Interviewer: The binder covers a largely helical surface of an HTH hxlR-type domain-containing protein from Methanomicrobiales.

The target sequence is MTKNTRKHPYHCPVEAAFDRIGGRWKASIIWIIGYGSIRYSKIKDTIPHITAHMLSLQLKSLEEDGLIIRTQYEEIPPRVEYCLTESGLALLPALSTLCDWAAIHYPDQIPAGYVKRNPGGEICSDVLQSCSSGANDQV

The starting 66-residue minibinder is SIELLERIIAQFDSRIEVLRERIEAAKAAGDPDNEQRIELLEDILEDAQIFRENVKRRLELARASQ

Computed backbone of the complex, before any changes:
Amino acid sequence: MTKNTRKHPYHCPVEAAFDRIGGRWKASIIWIIGYGSIRYSKIKDTIPHITAHMLSLQLKSLEEDGLIIRTQYEEIPPRVEYCLTESGLALLPALSTLCDWAAIHYPDQIPAGYVKRNPGGEICSDVLQSCSSGANDQV
Amino acid sequence: SIELLERIIAQFDSRIEVLRERIEAAKAAGDPDNEQRIELLEDILEDAQIFRENVKRRLELARASQ
């Protein structure tokens, strides 16, 4: 999916939002990274049935949209982690509202084990030091 | 930015209050069909609290670096 919006102006703001977070995977990926700086492998392990190829495509799209930041740490072997930008963080309250709505109206369609949302990683210190620069992404 | 982070925290405070009220209302109804709904809402509340704390930590860092 191209990100060139000049050929395809959006009908309304909700369309623009869903172009960035819609589909099967993106909202869940944002939610998981909301716990803090998360390794690629932990994101993959947390989402059932996502392939490595599909996860890489989704992460690239989210990064291009300015919702996540990819950081590669120099160690052996190299470690890659992701965190939310301020724009990505700003989505979390809206996603929480959608989750609330779904839990009220479709509780029987939400699988047991939704609560496996803790990826068990080292999340707080990396976010506080490297990924929360905030203003790094500009126009 | 400090202002954006403060706004996100305020949004989570409102979300948490709404979630708590909905959980209490669902429990008070006494409908056994609400058990799964209550469990899901409690999980969403826990996530909202975690996310709020993470945004608060980012805000504290932003204030300290001024």

How do they meet?

Designer: Two binder helices lie along the target's Leu89 to Ile104 helix, the second also reaching target Trp31, Tyr35 and the loop around Pro111. The structures are computed, and every effect on binding comes from calculation, not measurement.

Interviewer: The first round makes binder mutations p.Phe12Trp and p.Glu46Arg. Phe12 rests on target Leu92 and Pro93, while Glu46 has no steady partner. What happens?

Designer: A predicted gain, so both carry forward. Trp12 additionally reaches target Ser96, and Arg46 lies against the like-charged target Arg117. The larger ring seems the likelier help, though neither mutation is isolated.

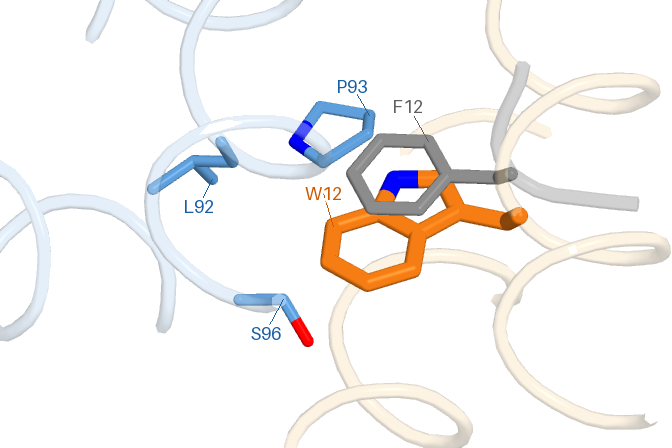
p.Phe12Trp beside target Leu92, Pro93 and Ser96, with the old side chain gray, the new orange and target residues blue. Each close-up shows one of several predicted models, with close polar atoms joined by dashes; only those that persist from model to model count as bonds in the text.

Interviewer: Next come p.Glu39Arg, p.Phe51Tyr, p.Asn54Thr and p.Arg58Pro. On the target, Glu39 touches Ala112, Phe51 meets Trp31, Gly34, Tyr35 and Leu92, Asn54 hydrogen-bonds to the Gly34 and Tyr35 backbone, and Arg58 bonds to the Leu84 backbone and touches Leu89 and Cys131.

Designer: Predicted affinity decreases sharply, and no reliable binding arrangement emerges. Proline may disrupt the second helix, but the other mutations could contribute.

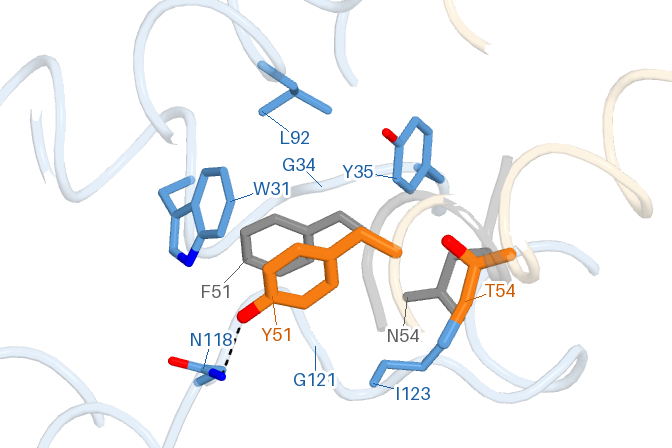
p.Phe51Tyr and p.Asn54Thr with target Trp31, Gly34, Tyr35 and Leu92.

Interviewer: What about p.Ile44Gln with p.Arg58Tyr? Ile44 sits against target Cys99 and Asp100, and Arg58 is as before.

Designer: The pair is predicted to be deleterious. Gln44 keeps only Cys99, and Tyr58 only Leu89. Binder Arg15 and Leu19 also lose some packing, so a polar residue at 44 may loosen the central fit.

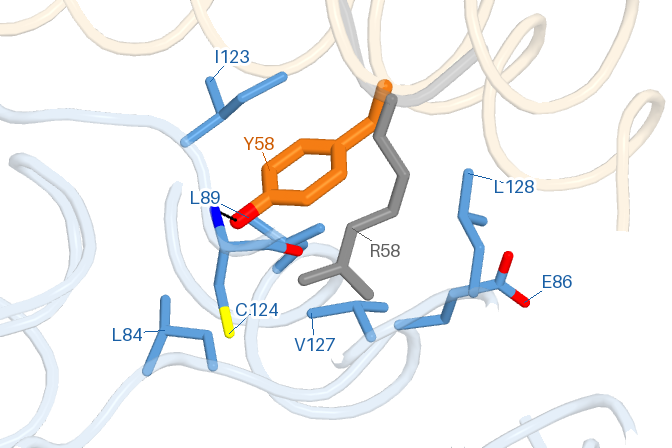
p.Arg58Tyr near target Leu84 and Leu89.

Interviewer: And p.Asp43Gln with p.Ser65Ala? Asp43 hydrogen-bonds to the target's Gly113 backbone, while Ser65 makes no lasting contact.

Designer: They are predicted to be neutral and are not kept. Gln43 trades the bond for contact with target Val115, perhaps an even exchange, and Ala65 stays free.

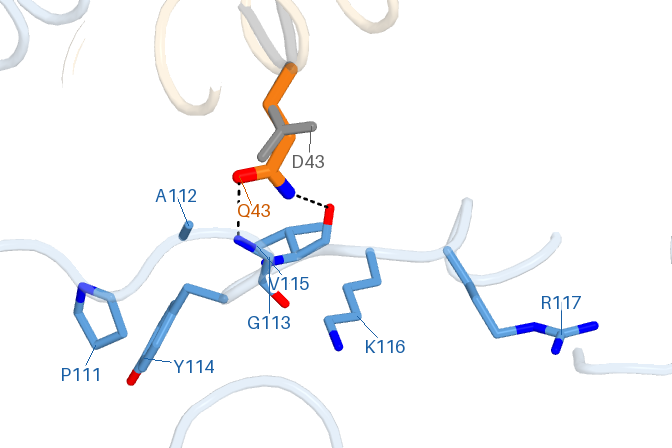
p.Asp43Gln near target Gly113 and Val115.

Interviewer: Those two return alongside p.Arg22Lys and p.Ala62Lys. Arg22 forms a salt bridge with target Asp100 and touches Ile104, and Ala62 has no regular partner.

Designer: This set is predicted to stabilize the complex, and all four enter the best design so far. Lys22 keeps both partners, Gln43 again meets Val115, and Lys62 adds a salt bridge to target Glu86. Since the other pair was neutral, one or both lysines probably help.

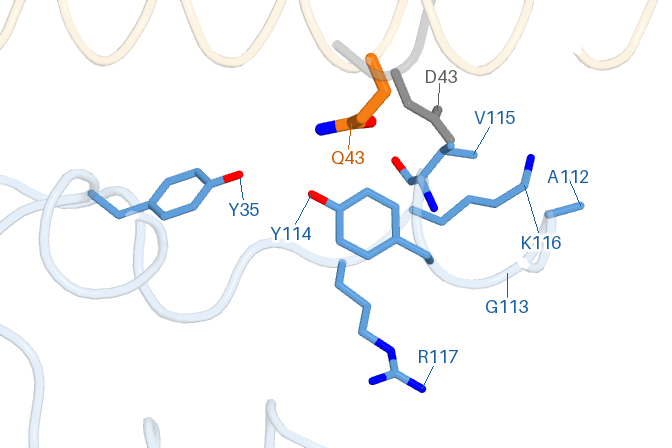
p.Asp43Gln beside the target loop from Ala112 to Arg117.

Interviewer: Now p.Arg15Leu and p.Leu19Asn. Arg15 hydrogen-bonds to target Ser96 and Thr97 and pairs with Asp100, which Leu19 also touches.

Designer: Predicted affinity is essentially unchanged, so neither stays. Leu15 lies against target Pro93 and Asn19 hydrogen-bonds to Asp100, which may offset the lost arginine network.

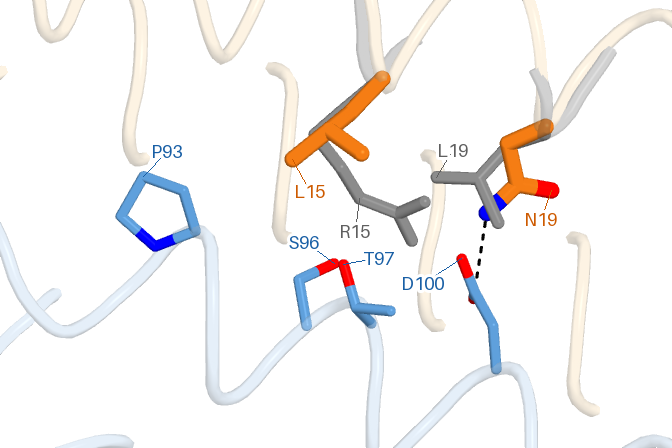
p.Arg15Leu and p.Leu19Asn with target Pro93, Ser96, Thr97 and Asp100.

Interviewer: Then p.Val18Thr, p.Gln36Arg, p.Arg46Asp and p.Arg58Tyr. Val18 and Arg46 currently lack steady contacts. Gln36 bonds to the target backbone at Pro107 and Ile110, while Arg58 bonds to that of Leu84 and touches Leu89 and Ser132.

Designer: Predicted affinity increases, and all four are retained. Thr18 and Asp46 stay free, and Arg36 rests on Pro107 and keeps the Ile110 bond. Tyr58 now covers target Leu89, Ile123, Val127 and Leu128 and bonds to the Cys124 backbone. That greasy patch suits a ring, but tyrosine also appeared in an earlier predicted loss, so its value may depend on context.

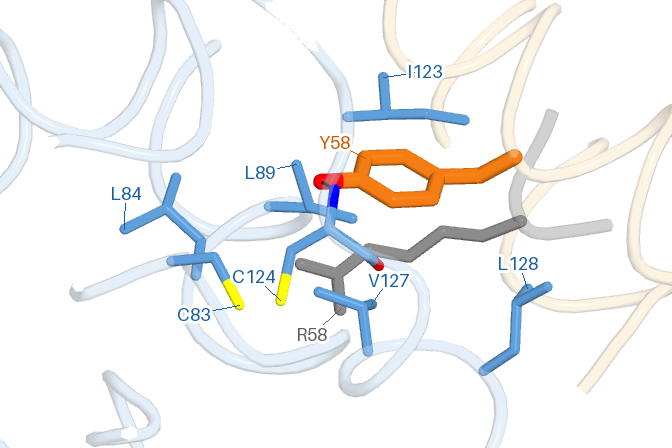
p.Arg58Tyr among target Leu89, Ile123, Cys124, Val127 and Leu128.

Interviewer: How about p.Lys22Asn, p.Leu41Asp, p.Phe51Tyr and p.Asn54Phe? Lys22 and Leu41 both meet target Asp100, while Phe51 and Asn54 sit by target Gly34 and Tyr35.

Designer: The predicted loss is large, with no trustworthy model of the complex. Removing a positive charge and adding a negative one near Asp100 could cause repulsion, and the bulkier residues at 51 and 54 may not fit.

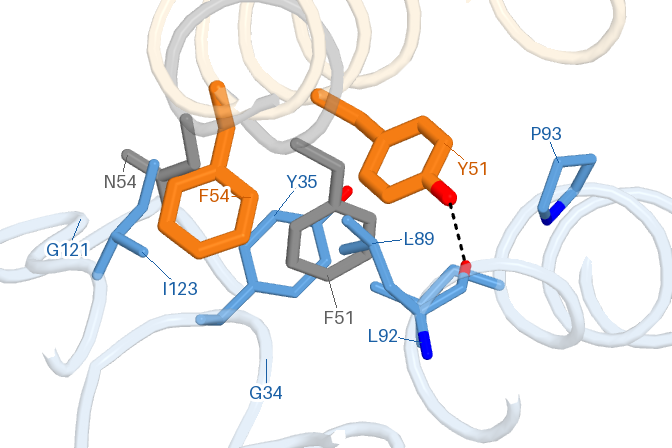
p.Phe51Tyr and p.Asn54Phe with target Gly34, Tyr35 and Leu92.

Interviewer: Next, p.Arg37Ile and p.Lys56Arg. Arg37 lies on target Ile104 and Pro107 and hydrogen-bonds to the Ile104 backbone. Lys56 has no stable contact.

Designer: They are predicted to destabilize the complex greatly. Ile37 keeps the packing but cannot make that bond, and binder Asp47 loses its bond to target Tyr35. With Arg56 still free, position 37 is the likelier cause.

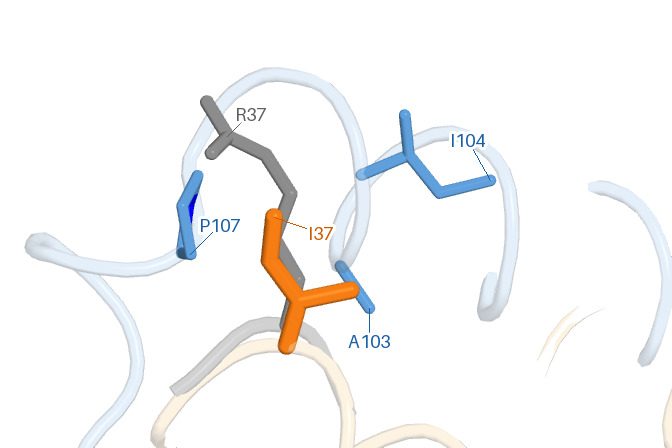
p.Arg37Ile beside target Ala103, Ile104 and Pro107.

Interviewer: What of p.Leu5Lys and p.Lys62Gln? Leu5 grazes target Glu86 and Leu89, and Lys62 now only brushes target Leu128, Cys131 and Ser132.

Designer: The predicted effect is neutral, and neither is adopted. Lys5 gains a salt bridge to Glu86, while Gln62 just skims Ser132. A charge pair at the rim may add little because water competes for it.

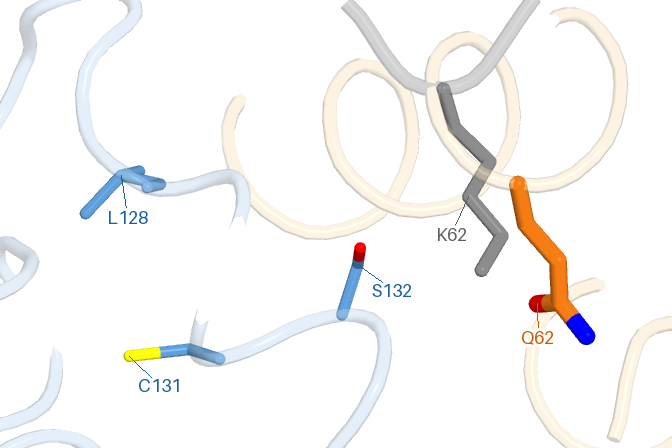
p.Lys62Gln near target Leu128, Cys131 and Ser132.

Interviewer: Now p.Leu5Lys joins p.Leu4Val, p.Ile8Thr and p.Arg36Phe. On the target, Leu4 touches Glu86, Ile8 covers Leu89 and Ala90, and Arg36 holds Pro107 and the Ile110 backbone.

Designer: A large predicted loss follows. Lys5 again pairs with Glu86, but the smaller Val4 and Thr8 hardly reach the target. Phe36 meets Pro107 and target Ala112 without the backbone bond, and binder Asp47 and Asn54 lose their bonds to target Tyr35. Both ends of the interface plausibly loosen.

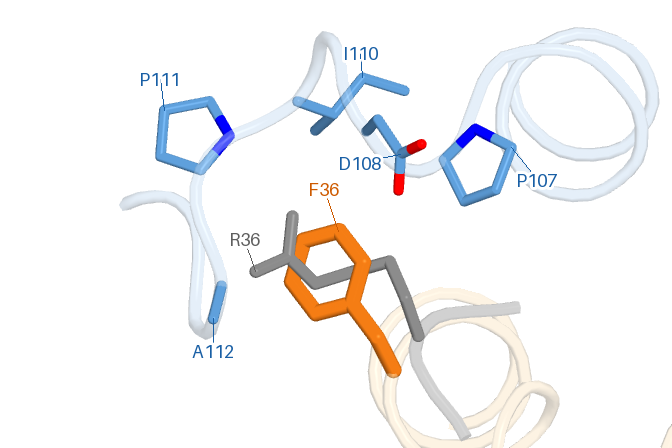
p.Arg36Phe with target Pro107, Ile110 and Ala112.

Interviewer: And p.Gln43Thr with p.Tyr58Arg? Gln43 currently bonds to the target's Gly113 backbone and touches Tyr114, while Tyr58 covers the patch around target Leu89 and Val127.

Designer: Predicted affinity holds about level, so the best design so far stands. Thr43 contacts target Val115, and Arg58 touches Leu89 and regains the Leu84 backbone bond. Either residue seems workable at 58, which cautions against crediting tyrosine alone for the earlier predicted gain.

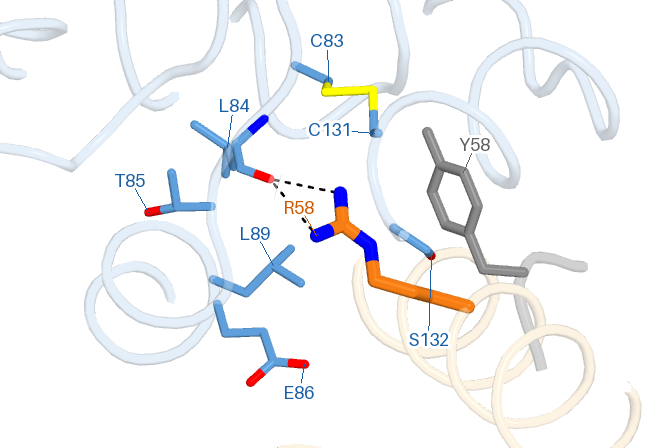
p.Tyr58Arg near target Leu84 and Leu89.

Interviewer: Then p.Leu5Met, p.Arg36Lys, p.Leu41Val and p.Leu61Tyr. Leu5 and Arg36 are as before, Leu41 rests on target Asp100, and Leu61 on target Ile123 and Leu128.

Designer: Predicted affinity decreases. Met5 settles on target Glu86 and Leu89, and Lys36 bonds to the target's Pro107 and Ile110 backbone. However, Val41 leaves Asp100, Tyr61 trades Ile123 for target Gln129, and binder Tyr58 exchanges Leu89 for a bond to Glu86. The lost packing may outweigh the new contacts.

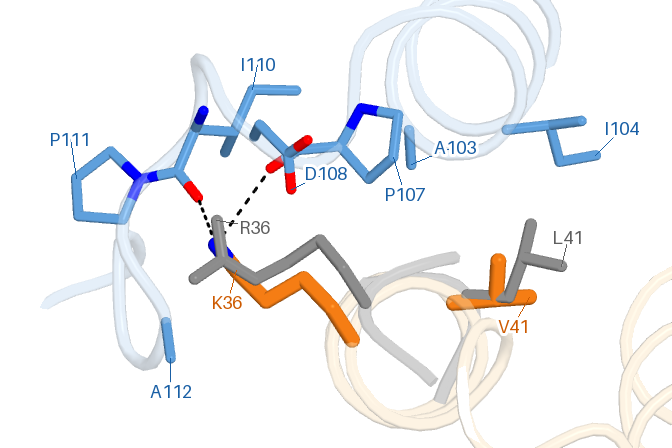
p.Arg36Lys and p.Leu41Val with target Ala103, Ile104, Pro107 and Ile110.

Interviewer: What do p.Phe51Pro and p.Asn54Val do? Phe51 still meets target Trp31, Gly34, Tyr35 and Leu92, and Asn54 the adjacent backbone.

Designer: They are predicted to be strongly deleterious. Pro51 retains only Tyr35, Val54 touches target Gly121 instead, and binder Asp47 loses its bonds to Trp31 and Tyr35. Losing the ring and the amide, perhaps with a kinked helix, seems to undo this whole cluster.

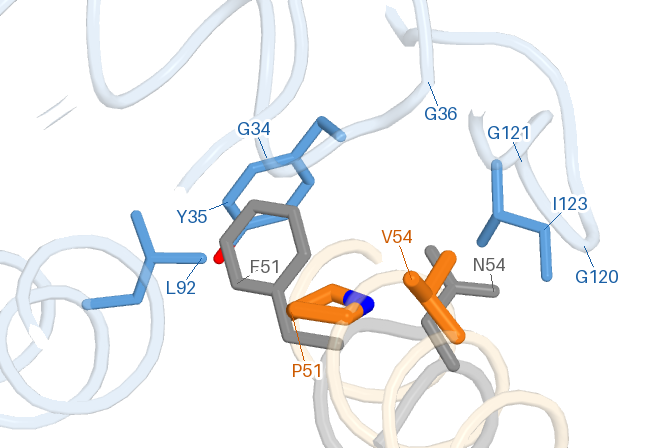
p.Phe51Pro and p.Asn54Val near target Gly34, Tyr35, Leu92 and Gly121.

Interviewer: Consider p.Arg36Glu and p.Arg37His. Both arginines touch target Pro107, and they bond to the Ile110 and Ile104 backbone, respectively.

Designer: Predicted affinity falls steeply. Both bonds disappear, Glu36 sits near the like-charged target Asp108, and His37 touches only Ile104. Exposed backbone carbonyls here probably favor long hydrogen-bond donors.

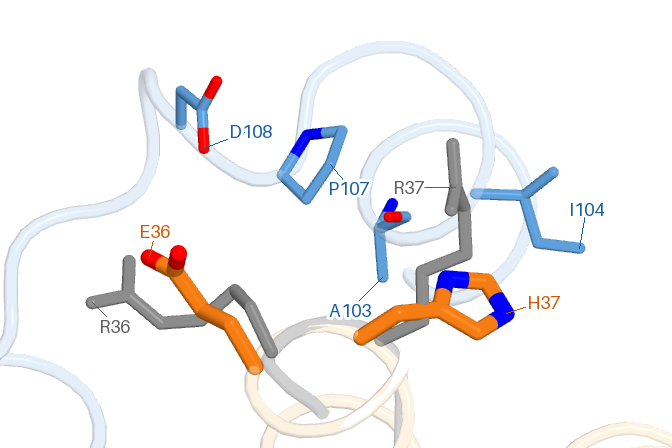
p.Arg36Glu and p.Arg37His near target Ile104, Pro107 and Asp108, with the old binder laid onto the new pose.

Interviewer: Next are p.Trp12Asn, p.Arg15Glu, p.Arg36Met and p.Lys62Met. On the target, Trp12 covers Leu92, Pro93 and Ser96, Arg15 engages Ser96, Thr97 and Asp100, Arg36 holds Pro107 and Ile110, and Lys62 brushes the Cys131 region.

Designer: The result is a large predicted loss, and the binder's placement is uncertain. Leucine was tolerated at 15 alongside Asn19, but glutamate could repel Asp100. Losing the ring at 12 or the donor at 36 may also matter.

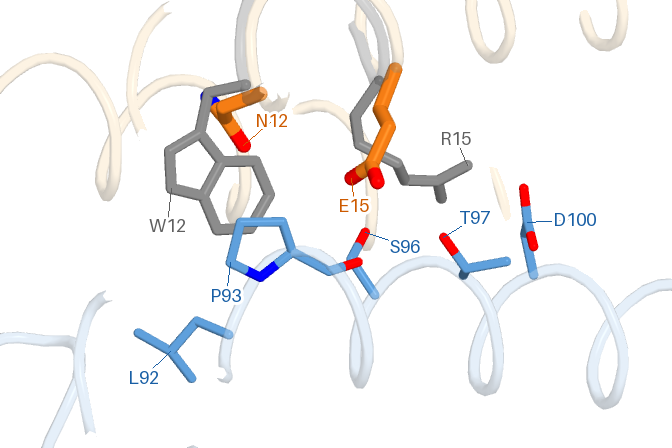
p.Arg15Glu and p.Trp12Asn near target Leu92, Pro93 and Asp100, with the variant laid onto the earlier design's pose.

Interviewer: And p.Gln43Ile, p.Ile44Ala, p.Asp47Gly and p.Leu61Phe? On the target, Gln43 meets Gly113 and Tyr114, Ile44 meets Cys99 and Asp100, Asp47 hydrogen-bonds to Trp31 and Tyr35, and Leu61 touches Ile123 and Leu128.

Designer: Together they are predicted to destabilize the complex severely. Ile43 finds target Val115, but Ala44 loses steady contact, Gly47 scarcely reaches Tyr35, and Phe61 only grazes target Cys131. Stripping the central side chains is a likely cause, and glycine may also weaken the helix.

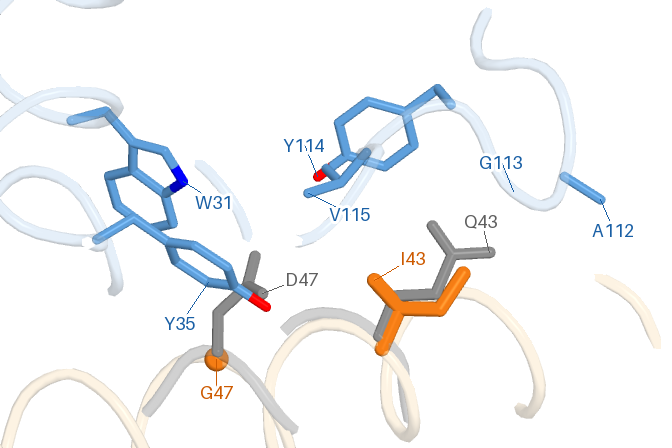
p.Gln43Ile and p.Asp47Gly with target Trp31, Tyr35 and Val115.

Interviewer: Which design comes out best overall?

Designer: The one from round seven, with a confidently modelled interface and a large predicted gain over the start. It carries p.Phe12Trp, p.Val18Thr, p.Arg22Lys, p.Gln36Arg, p.Asp43Gln, p.Glu46Asp, p.Arg58Tyr, p.Ala62Lys and p.Ser65Ala.

Its sequence is SIELLERIIAQWDSRIETLREKIEAAKAAGDPDNERRIELLEQILDDAQIFRENVKRYLELKRAAQ

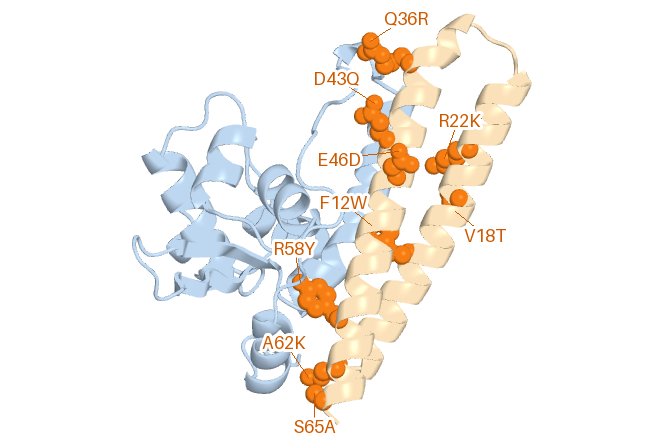
The final complex, with the target pale blue, the binder pale orange and side chains that differ from the start as orange spheres.

Interviewer: So what does this target want from a binder?

Designer: The predictions favor substantial nonpolar side chains at binder positions 4, 8, 41, 44 and 61, with aromatic rings at 12 and 51 against target Leu92. They favor Asp47 and Asn54 bonding around target Trp31, Gly34 and Tyr35, long donors at 36 and 37 for the target backbone, and positive or hydrogen-bonding partners for target Asp100. Binder positions 43 and 58 look more flexible. The predictions disfavor acidic residues near target Asp100 or Asp108, proline in the second helix, and shrinking the packed side chains. Since mutations came in groups, these preferences remain inferences.